The site on phosphoribosylglycinamide formyltransferase from Mycobacterium tuberculosis poses a problem of mixed chemistry. Arginines lie among acidic side chains, exposed backbone groups and scattered hydrophobic residues, so a 91-residue minibinder has to match charges locally and make up for the water it displaces from polar groups. Every structure and every effect on binding described here is computed, not measured.

Target sequence: MQEPLRVPPSAPARLVVLASGTGSLLRSLLDAAVGDYPARVVAVGVDRECRAAEIAAEASVPVFTVRLADHPSRDAWDVAITAATAAHEPDLVVSAGFMRILGPQFLSRFYGRTLNTHPALLPAFPGTHGVADALAYGVKVTGATVHLVDAGTDTGPILAQQPVPVLDGDDEETLHERIKVTERRLLVAAVAALATHGVTVVGRTATMGRKVTIG

Starting binder: GDENEEKLLEKFKAGLVTFHLSAFNGKAQLDAFDDDPKRDHPAFIPDLQGPADGPYTLVYFFDYGPDANVVKRKDFATVEDLIAFAKTLAE

Backbone model:
């Protein structure tokens, strides 16, 4: 019997968001993480100058930058981003359009607490071309997946999925934009659930605890 | 629309790698994507510095071979020279 990975509830959770680009997922988290939401974005990490860094600054959220060019090796970069992230004492890390692969130092520190999104219904259409591959295959339903990050590409235990229809006349851009709307909503929901309930992982199966809602 | 949004300048392929050359606030960026979904990690990892229209410094490494994970640097005066060099690295 393999021992389960147990990630306890962390609400109100401290989130560090990693991003490389436009920051639409970050924006959605910042907008949602107010009031009674069980988490707050305490820092944003970036690997380059990007809109996400500007979004964080506009929201008065600390930004840290860890560029490959500033380090003598991939291993040094891995140590640096791990340390910079850890300095903010996150309960959860969200990879939100982050273009770099997280290395062994990061994963040894934050496994079970790092989330990513993917614009397909994993295990279908993994990798950087998931939207184009779904469209080319001719599926009528695709979707968004939120998963824990492990050492592989899009291979970690799945936390949440939401289907998205493929419409007649879609191209890659129109389908991707429809998926992004769902991806943002799903990420916000998955972070809240993980912060509130924690997760238990046995093999590949992730089970977030449930509150009994008495309506 | 927004001048501070990422702007795709060039998309090109070499072997099984797709490259995106883009700009943000007038500064160049280069990203490499493996086209083979069965790969479990990228072979070539770039970090491009410089203005959108050059000159550039490309900082990069490979995750394989005798120089795996050793960061390297090369300067380019023009976008054409950068693209030509990036194509040689994907092989």
């Amino acid at each position: 019997m393999q021992e389960p990975l147990r990630v306890p509830p962390s609400a109100p959770a401290r989130l560090v968001v990693l991003a490389s680009g436009t920051g639409s997922l970050l924006r959605s988290l910042l907008d949602a993480a107010v009031g009674d939401y069980p988490a707050r974005v305490v820092a944003v990490g970036v690997d380059r100058e990007c809109r996400a860094a500007e979004i964080a600054a506009e929201a008065s959220v600390p930004v840290f930058t860890v560029r490959l060019a500033d380090h003598p090796s991939r291993d040094a970069w891995d140590v640096a981003i791990t340390a910079a992230t850890a300095a903010h004492e996150p309960d959860l890390v969200v990879s939100a359009g982050f273009m770099r692969i997280l290395g062994p130092q990061f994963l040894s520190r934050f496994y079970g607490r790092t989330l990513n999104t993917h614009p397909a219904l994993l295990p279908a259409f993994p990798g950087t071309h998931g939207v184009a591959d779904a469209l080319a295959y001719g599926v009528k339903v695709t979707g968004a997946t939120v998963h824990l990050v492990d050492a592989g590409t899009d291979t970690g235990p799945i936390l949440a999925q939401q289907p998205v229809p493929v419409l007649d006349g879609d191209d890659e851009e129109t389908l991707h934009e429809r998926i992004k709307v769902t991806e943002r909503r799903l990420l916000v929901a998955a972070v809240a659930a993980l912060a509130t309930h924690g997760v238990t992982v046995v093999g590949r199966t992730a089970t977030m605890g449930r509150k009994v809602t008495i309506g | 629309g927004d001048e501070n949004e990422e702007k795709l300048l060039e998309k090109f392929k070499a072997g099984l790698v797709t490259f995106h050359l883009s700009a943000f606030n007038g500064k160049a960026q280069l990203d490499a994507f493996d086209d083979d979904p069965k790969r479990d990690h990228p072979a070539f990892i770039p970090d491009l510095q410089g203005p959108a229209d050059g000159p550039y410094t490309l900082v990069y490494f490979f995750d394989y071979g005798p120089d795996a994970n050793v960061v390297k640097r090369k300067d380019f005066a023009t976008v054409e020279d950068l693209i030509a060099f990036a194509k040689t690295l994907a092989e």

Each mutant is built on the best design so far, the incumbent, and compared with it. Mutations carry forward only when the mutant becomes the incumbent.

## P37V

P37V ranks far worse than the starting design. The binder's Pro37 sits in a loop without lasting target contact, yet with valine the complex cannot be modelled reliably. Proline may hold this loop in shape by restricting its backbone.

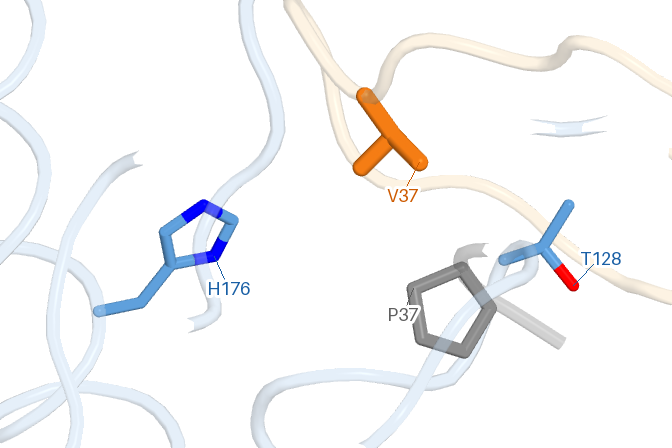
P37V near target Thr128 and His176, with the old binder laid onto the new pose, the old side chain gray, the new one orange and target residues blue. Dashes in these pictures mark polar contacts in a single prediction; the discussion ignores those that don't recur across predictions.

## I45E

I45E is predicted to improve binding and becomes the incumbent. On binder strand 4, isoleucine only grazes target Leu68 and Arg100. Glutamate forms a salt bridge with target Arg74, lies against Arg100 and hydrogen-bonds to it through the binder backbone. An acid plausibly suits this arginine-rich patch, although binder Leu48 loses its backbone hydrogen bond to target Arg67.

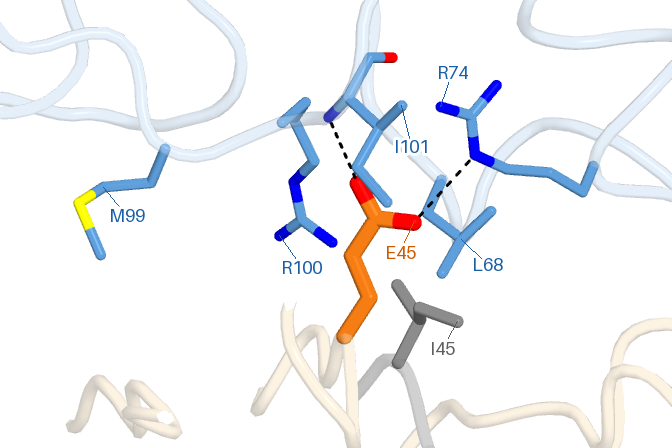
I45E with target Leu68, Arg74, Met99, Arg100 and Ile101.

## V59A

V59A outperforms the incumbent in silico and is kept. Valine on binder strand 5 touches target Leu68 and Ala69, whereas alanine reaches only Ala69. Nearby, binder Leu48 regains its bond to target Arg67, and binder Arg73 bonds to the backbone of target His71. Removing a side chain that branches next to the backbone may let the sheet settle more comfortably.

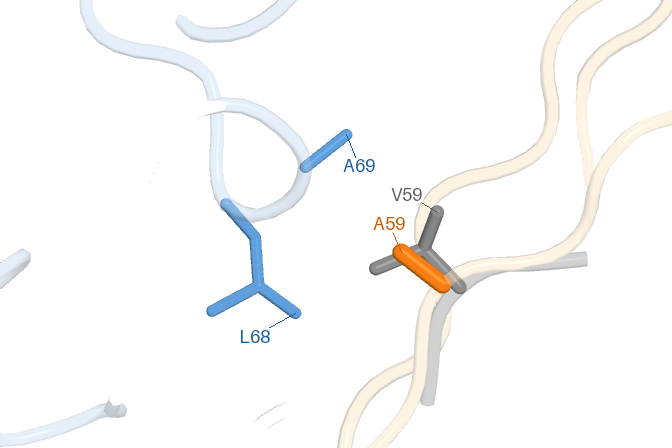
V59A beside target Leu68 and Ala69.

## V70H

V70H leaves the ranking about where it was and is dropped. Either residue in this binder loop merely brushes target Pro72 and Ser73, so histidine appears to find no partner. Contacts shift elsewhere without net benefit.

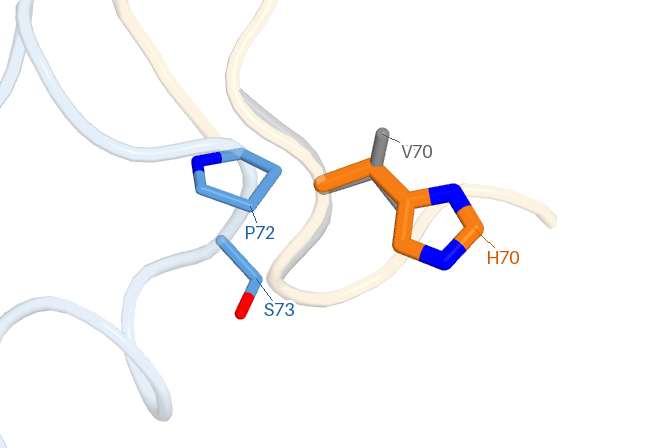
V70H beside target Pro72 and Ser73.

## D40G

D40G is computed to be roughly neutral. Binder Asp40, in a loop, rests against target Gly152 and makes backbone hydrogen bonds with Thr153, while glycine keeps only a faint touch on Thr153. Those contacts evidently contribute little on balance, and aspartate stays.

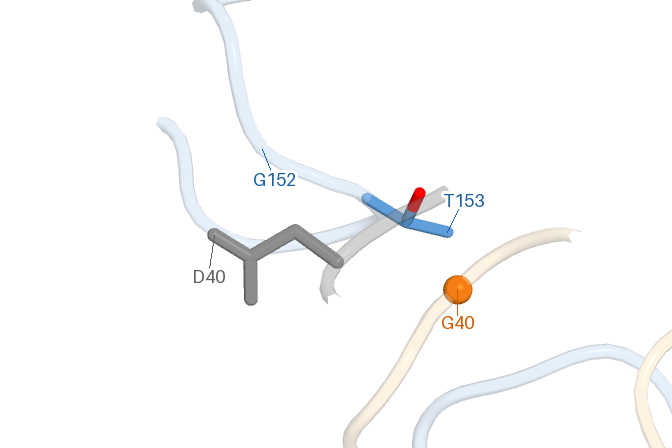
D40G with target Gly152 and Thr153.

## Q49E

Q49E is predicted to impair binding. Glutamine on binder strand 4 lies against target Arg67. Glutamate keeps that contact and adds a salt bridge, but it also brings negative charge close to target Asp70, and binder Phe61 loses touch with target Leu68. Repulsion may outweigh the new pairing, a reason to inspect the neighbors of any inviting arginine.

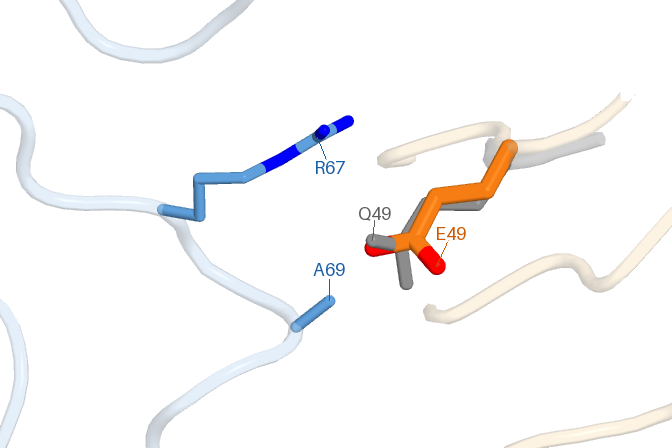
Q49E with target Arg67 and Ala69.

## G15D

With G15D, the mutant ranks level with the incumbent and is set aside. Neither glycine nor aspartate in this binder loop makes a persistent target contact, which fits the indifference to added charge.

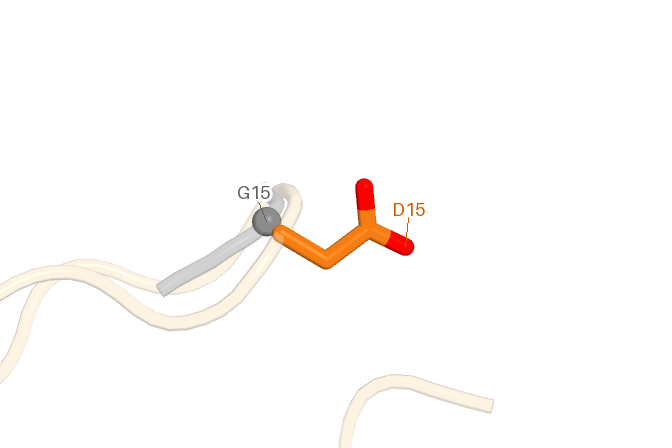
G15D, with no target residue near enough to draw.

## E10R, D40P, D63F and R73K

Together, E10R, D40P, D63F and R73K are predicted to stabilize the complex, and all four carry forward. Binder position 10, on strand 1, has no steady target contact before or after. Pro40 gives up the aspartate's backbone bonds to target Thr153. Phe63 brings a previously unengaged loop position against target Ile101. On strand 6, Lys73 keeps the arginine's hydrogen bond to the backbone of target Ala69 and packs against that residue, but loses the bond to His71.

Binder Glu45 also gains a bond to the backbone of target Ile101. Covering that isoleucine with an aromatic ring is an attractive explanation, but no single mutation can be credited.

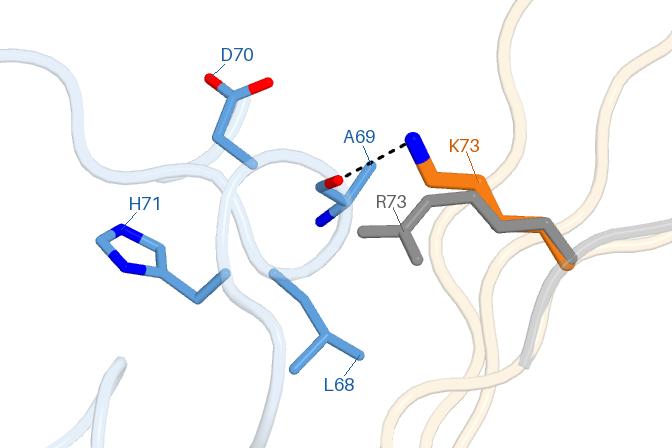
R73K with target Leu68, Ala69, Asp70 and His71.

## D34I

D34I underperforms severely in silico. Asp34, on binder strand 3, has only glancing contact with target Thr128, but the isoleucine mutant has no dependable placement on the target. So light a contact cannot explain the loss. The position may need a polar residue to support the local conformation.

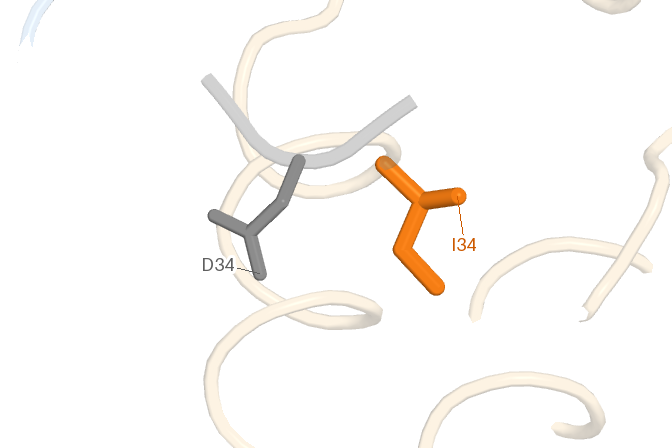
D34I, with the old binder laid onto the new pose and no target residue within drawing range.

## D34S

D34S ranks slightly better and becomes the incumbent. Serine skims target His129 as well as the Thr128 that aspartate approached. It keeps this binder position small and polar while removing a charge, although the contacts offer no clear cause for the modest gain.

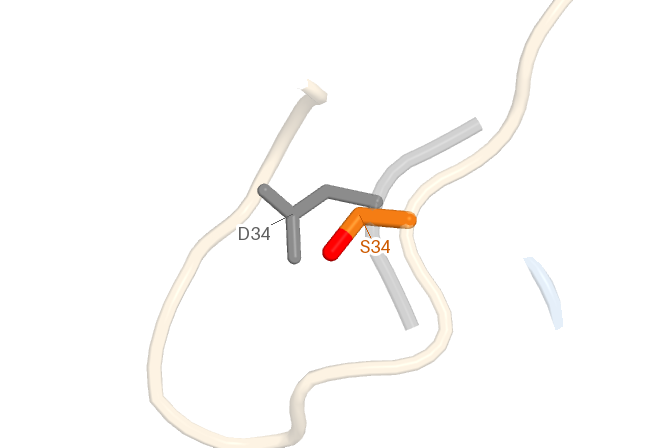
D34S, with no target residue close enough to show.

## D47E

D47E makes little difference to predicted binding and is not kept. Aspartate on binder strand 4 forms salt bridges with target Arg67 and Arg100 and hydrogen-bonds to the backbone of Leu68 and Ala69. The longer glutamate loses the bridges but preserves those hydrogen bonds. They may be the more important feature, though new contacts at the binder's N-terminus could be compensating.

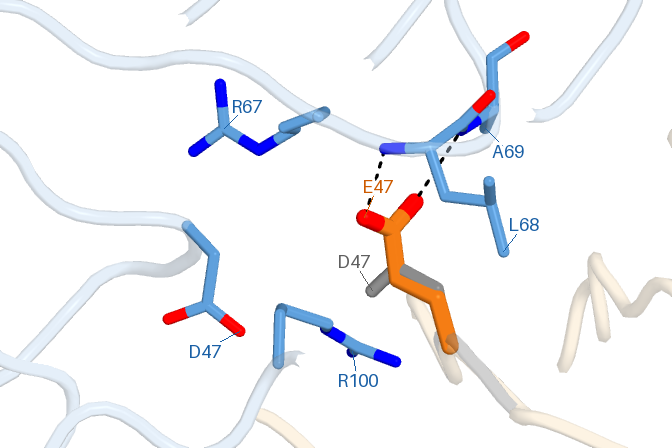
Binder mutation D47E with target Arg67, Leu68, Ala69 and Arg100.

## P40L

P40L performs about as well as the incumbent in silico, so proline remains. Leucine extends this binder loop's contact from target Thr153 to Pro126 and Gly127. The added hydrophobic contact seems to earn little here.

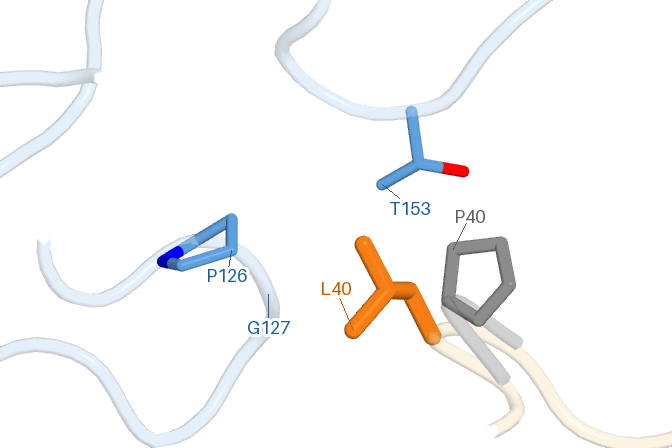
P40L with target Pro126, Gly127 and Thr153.

## N69K

The computed effect of N69K is negligible, and asparagine stays. In its loop, binder Asn69 hydrogen-bonds with target Arg74 and Asp75. Lysine retains the backbone-to-backbone bond with Arg74 and exchanges the others for packing against Arg74 and a salt bridge with Asp75, apparently an even trade.

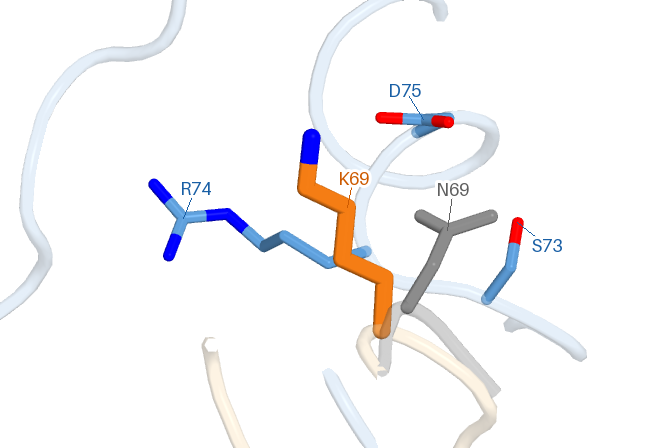
N69K with target Ser73, Arg74 and Asp75.

## P46W

P46W is computed to be unfavorable. The backbone at this position on binder strand 4 bonds to target Arg100 with either residue. Its neighbors suffer, however: binder Glu45 stops packing against Arg100, and binder Asp47 loses its salbridge partner in the same arginine. Replacing rigid proline with bulky tryptophan may disturb how the strand presents both acids.

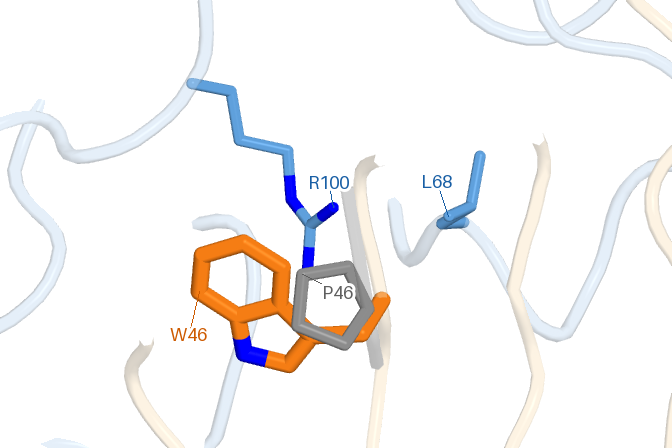
P46W with target Leu68 and Arg100.

## N4D, Q29P, F61L and V71I

The mutant combining N4D, Q29P, F61L and V71I ranks far worse and yields no trustworthy model of the complex. In the incumbent, binder Asn4 hardly reaches target Glu54, and Gln29 bonds to the backbone of target Glu49. Binder Phe61 lies against target Leu68 and Arg74, while Val71 nestles among target Leu68, His71, Pro72 and Ser73.

Proline lacks a backbone amide hydrogen and could disrupt strand 3, but the two reshaped hydrophobic side chains could also be responsible. The effects cannot be separated.

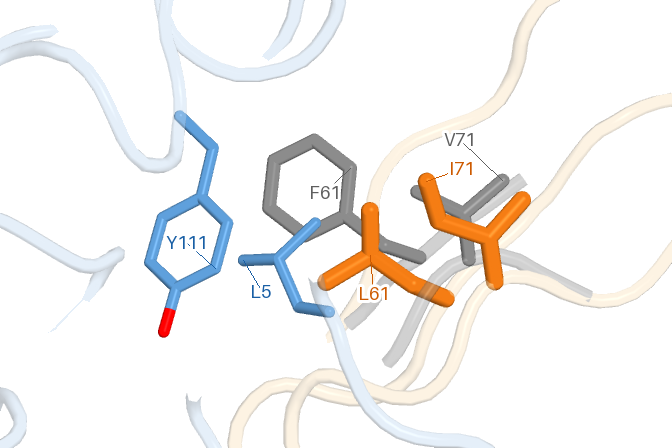
V71I and F61L near target Leu5 and Tyr111, with the old binder laid onto the new pose.

## S34L

S34L is predicted to destabilize the complex greatly. Serine's light contact with target Thr128 and His129 gives way to an uncertain binding arrangement. Leucine now fares as isoleucine did, which suggests that hydrophobic bulk is the problem at binder position 34, wherever the side chain branches.

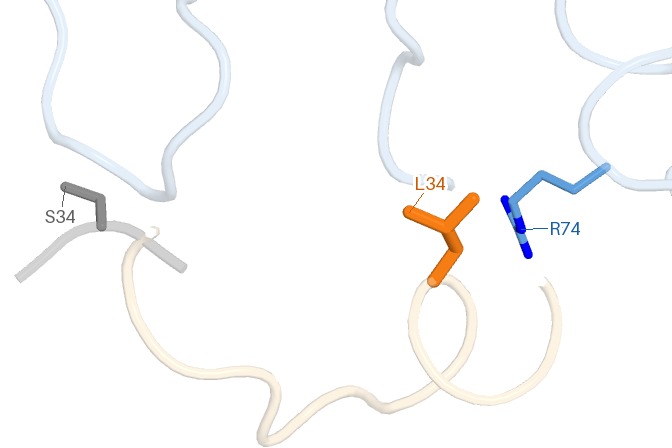
S34L near target Arg74, with the old binder laid onto the new pose.

## F61Y

F61Y ranks about the same as the incumbent, which stands. Both rings on binder strand 5 lie against target Leu68 and Arg74, and tyrosine adds a hydrogen bond to Arg74. Any benefit may be offset elsewhere, as binder Lys27 loses its salt bridge with target Glu49.

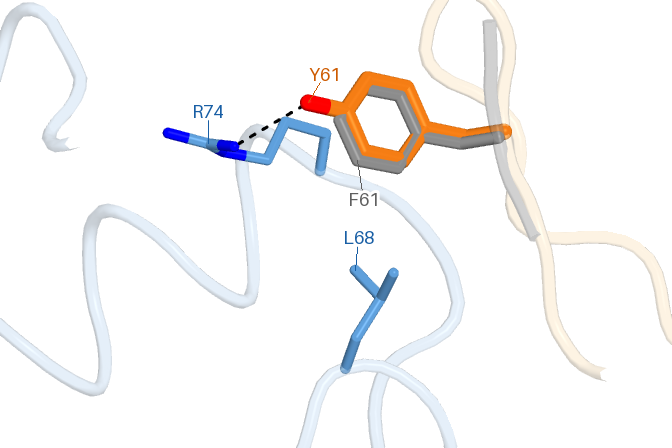
F61Y with target Leu68 and Arg74.

## N4D, P40G, Q49D and N69D

N4D, P40G, Q49D and N69D jointly leave predicted binding essentially unchanged, and none is retained. Binder Asp4 has no regular partner, and Gly40 loosens the contact with target Thr153. Binder Asp49 swaps packing for a salt bridge with target Arg67, while Asp69 keeps the backbone bond to target Arg74.

Unlike glutamate at position 49, the shorter aspartate shows no close approach to target Asp70. That may explain why it is tolerated, though the accompanying mutations could mask a cost.

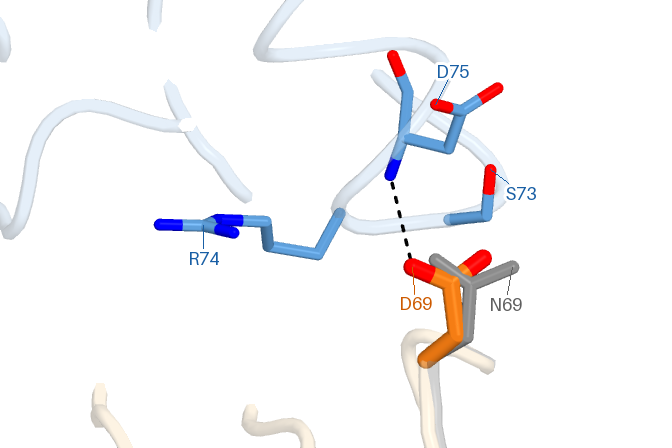
N69D with target Ser73, Arg74 and Asp75.

## A59Y

A59Y is computed to be neither favorable nor unfavorable, and alanine stays. Tyrosine touches target Ala69 just as alanine does, while binder strand 4 loses some contacts and the N-terminus gains others. Since so large a ring is tolerated, valine's earlier disadvantage more likely reflects its branched shape than its size.

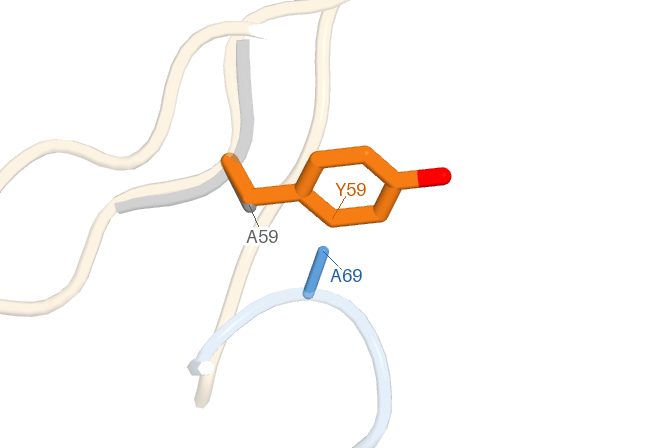
A59Y beside target Ala69.

## What the target wants from a binder

The best design carries E10R, D34S, D40P, I45E, V59A, D63F and R73K. It ranks far better than the start, and its interface is predicted with confidence.

Final binder: GDENEEKLLRKFKAGLVTFHLSAFNGKAQLDAFSDDPKRPHPAFEPDLQGPADGPYTLAYFFFYGPDANVVKKKDFATVEDLIAFAKTLAE

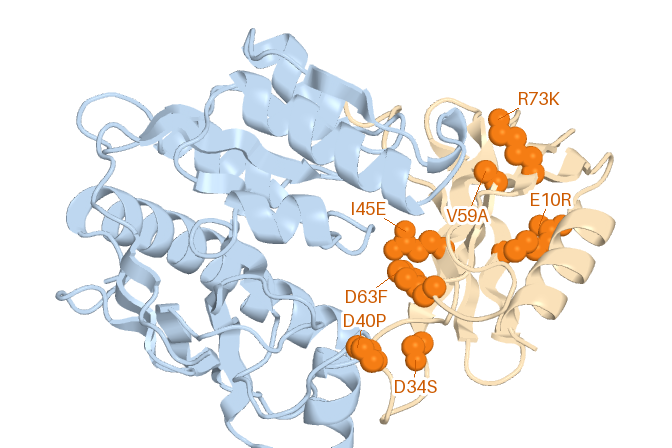
The final complex, with the target pale blue, the binder pale orange and side chains that differ from the start as orange spheres.

The predictions favor an acidic strand 4 facing the target's arginines. In the final model, binder Glu45 pairs with target Arg100, and binder Asp47 engages target Arg67, Arg100 and the backbone of Leu68 and Ala69. Proline is preferred to tryptophan between them. Hydrophobic binder residues surround this polar center: Ala59 on target Ala69, an aromatic ring at 61 on Leu68 and Arg74, Phe63 on Ile101, and Val71 by Pro72.

Further along the interface, binder Phe24, Asn25, Lys27 and Gln29 meet the target stretch from Glu49 to Glu54. Binder Asp31 pairs with target Arg48, and binder Phe33 covers target Met99, although none of these is tested alone.

The predictions also favor a small polar residue at binder position 34 and proline at 37, despite their scant contact with the target. Positions 15, 40, 69 and 70 tolerate the alternatives tried. The changes to avoid, by the computed rankings, are hydrophobic bulk at 34, valine at 37 or 59, glutamate at 49 beside target Asp70 and, more tentatively, proline within strand 3.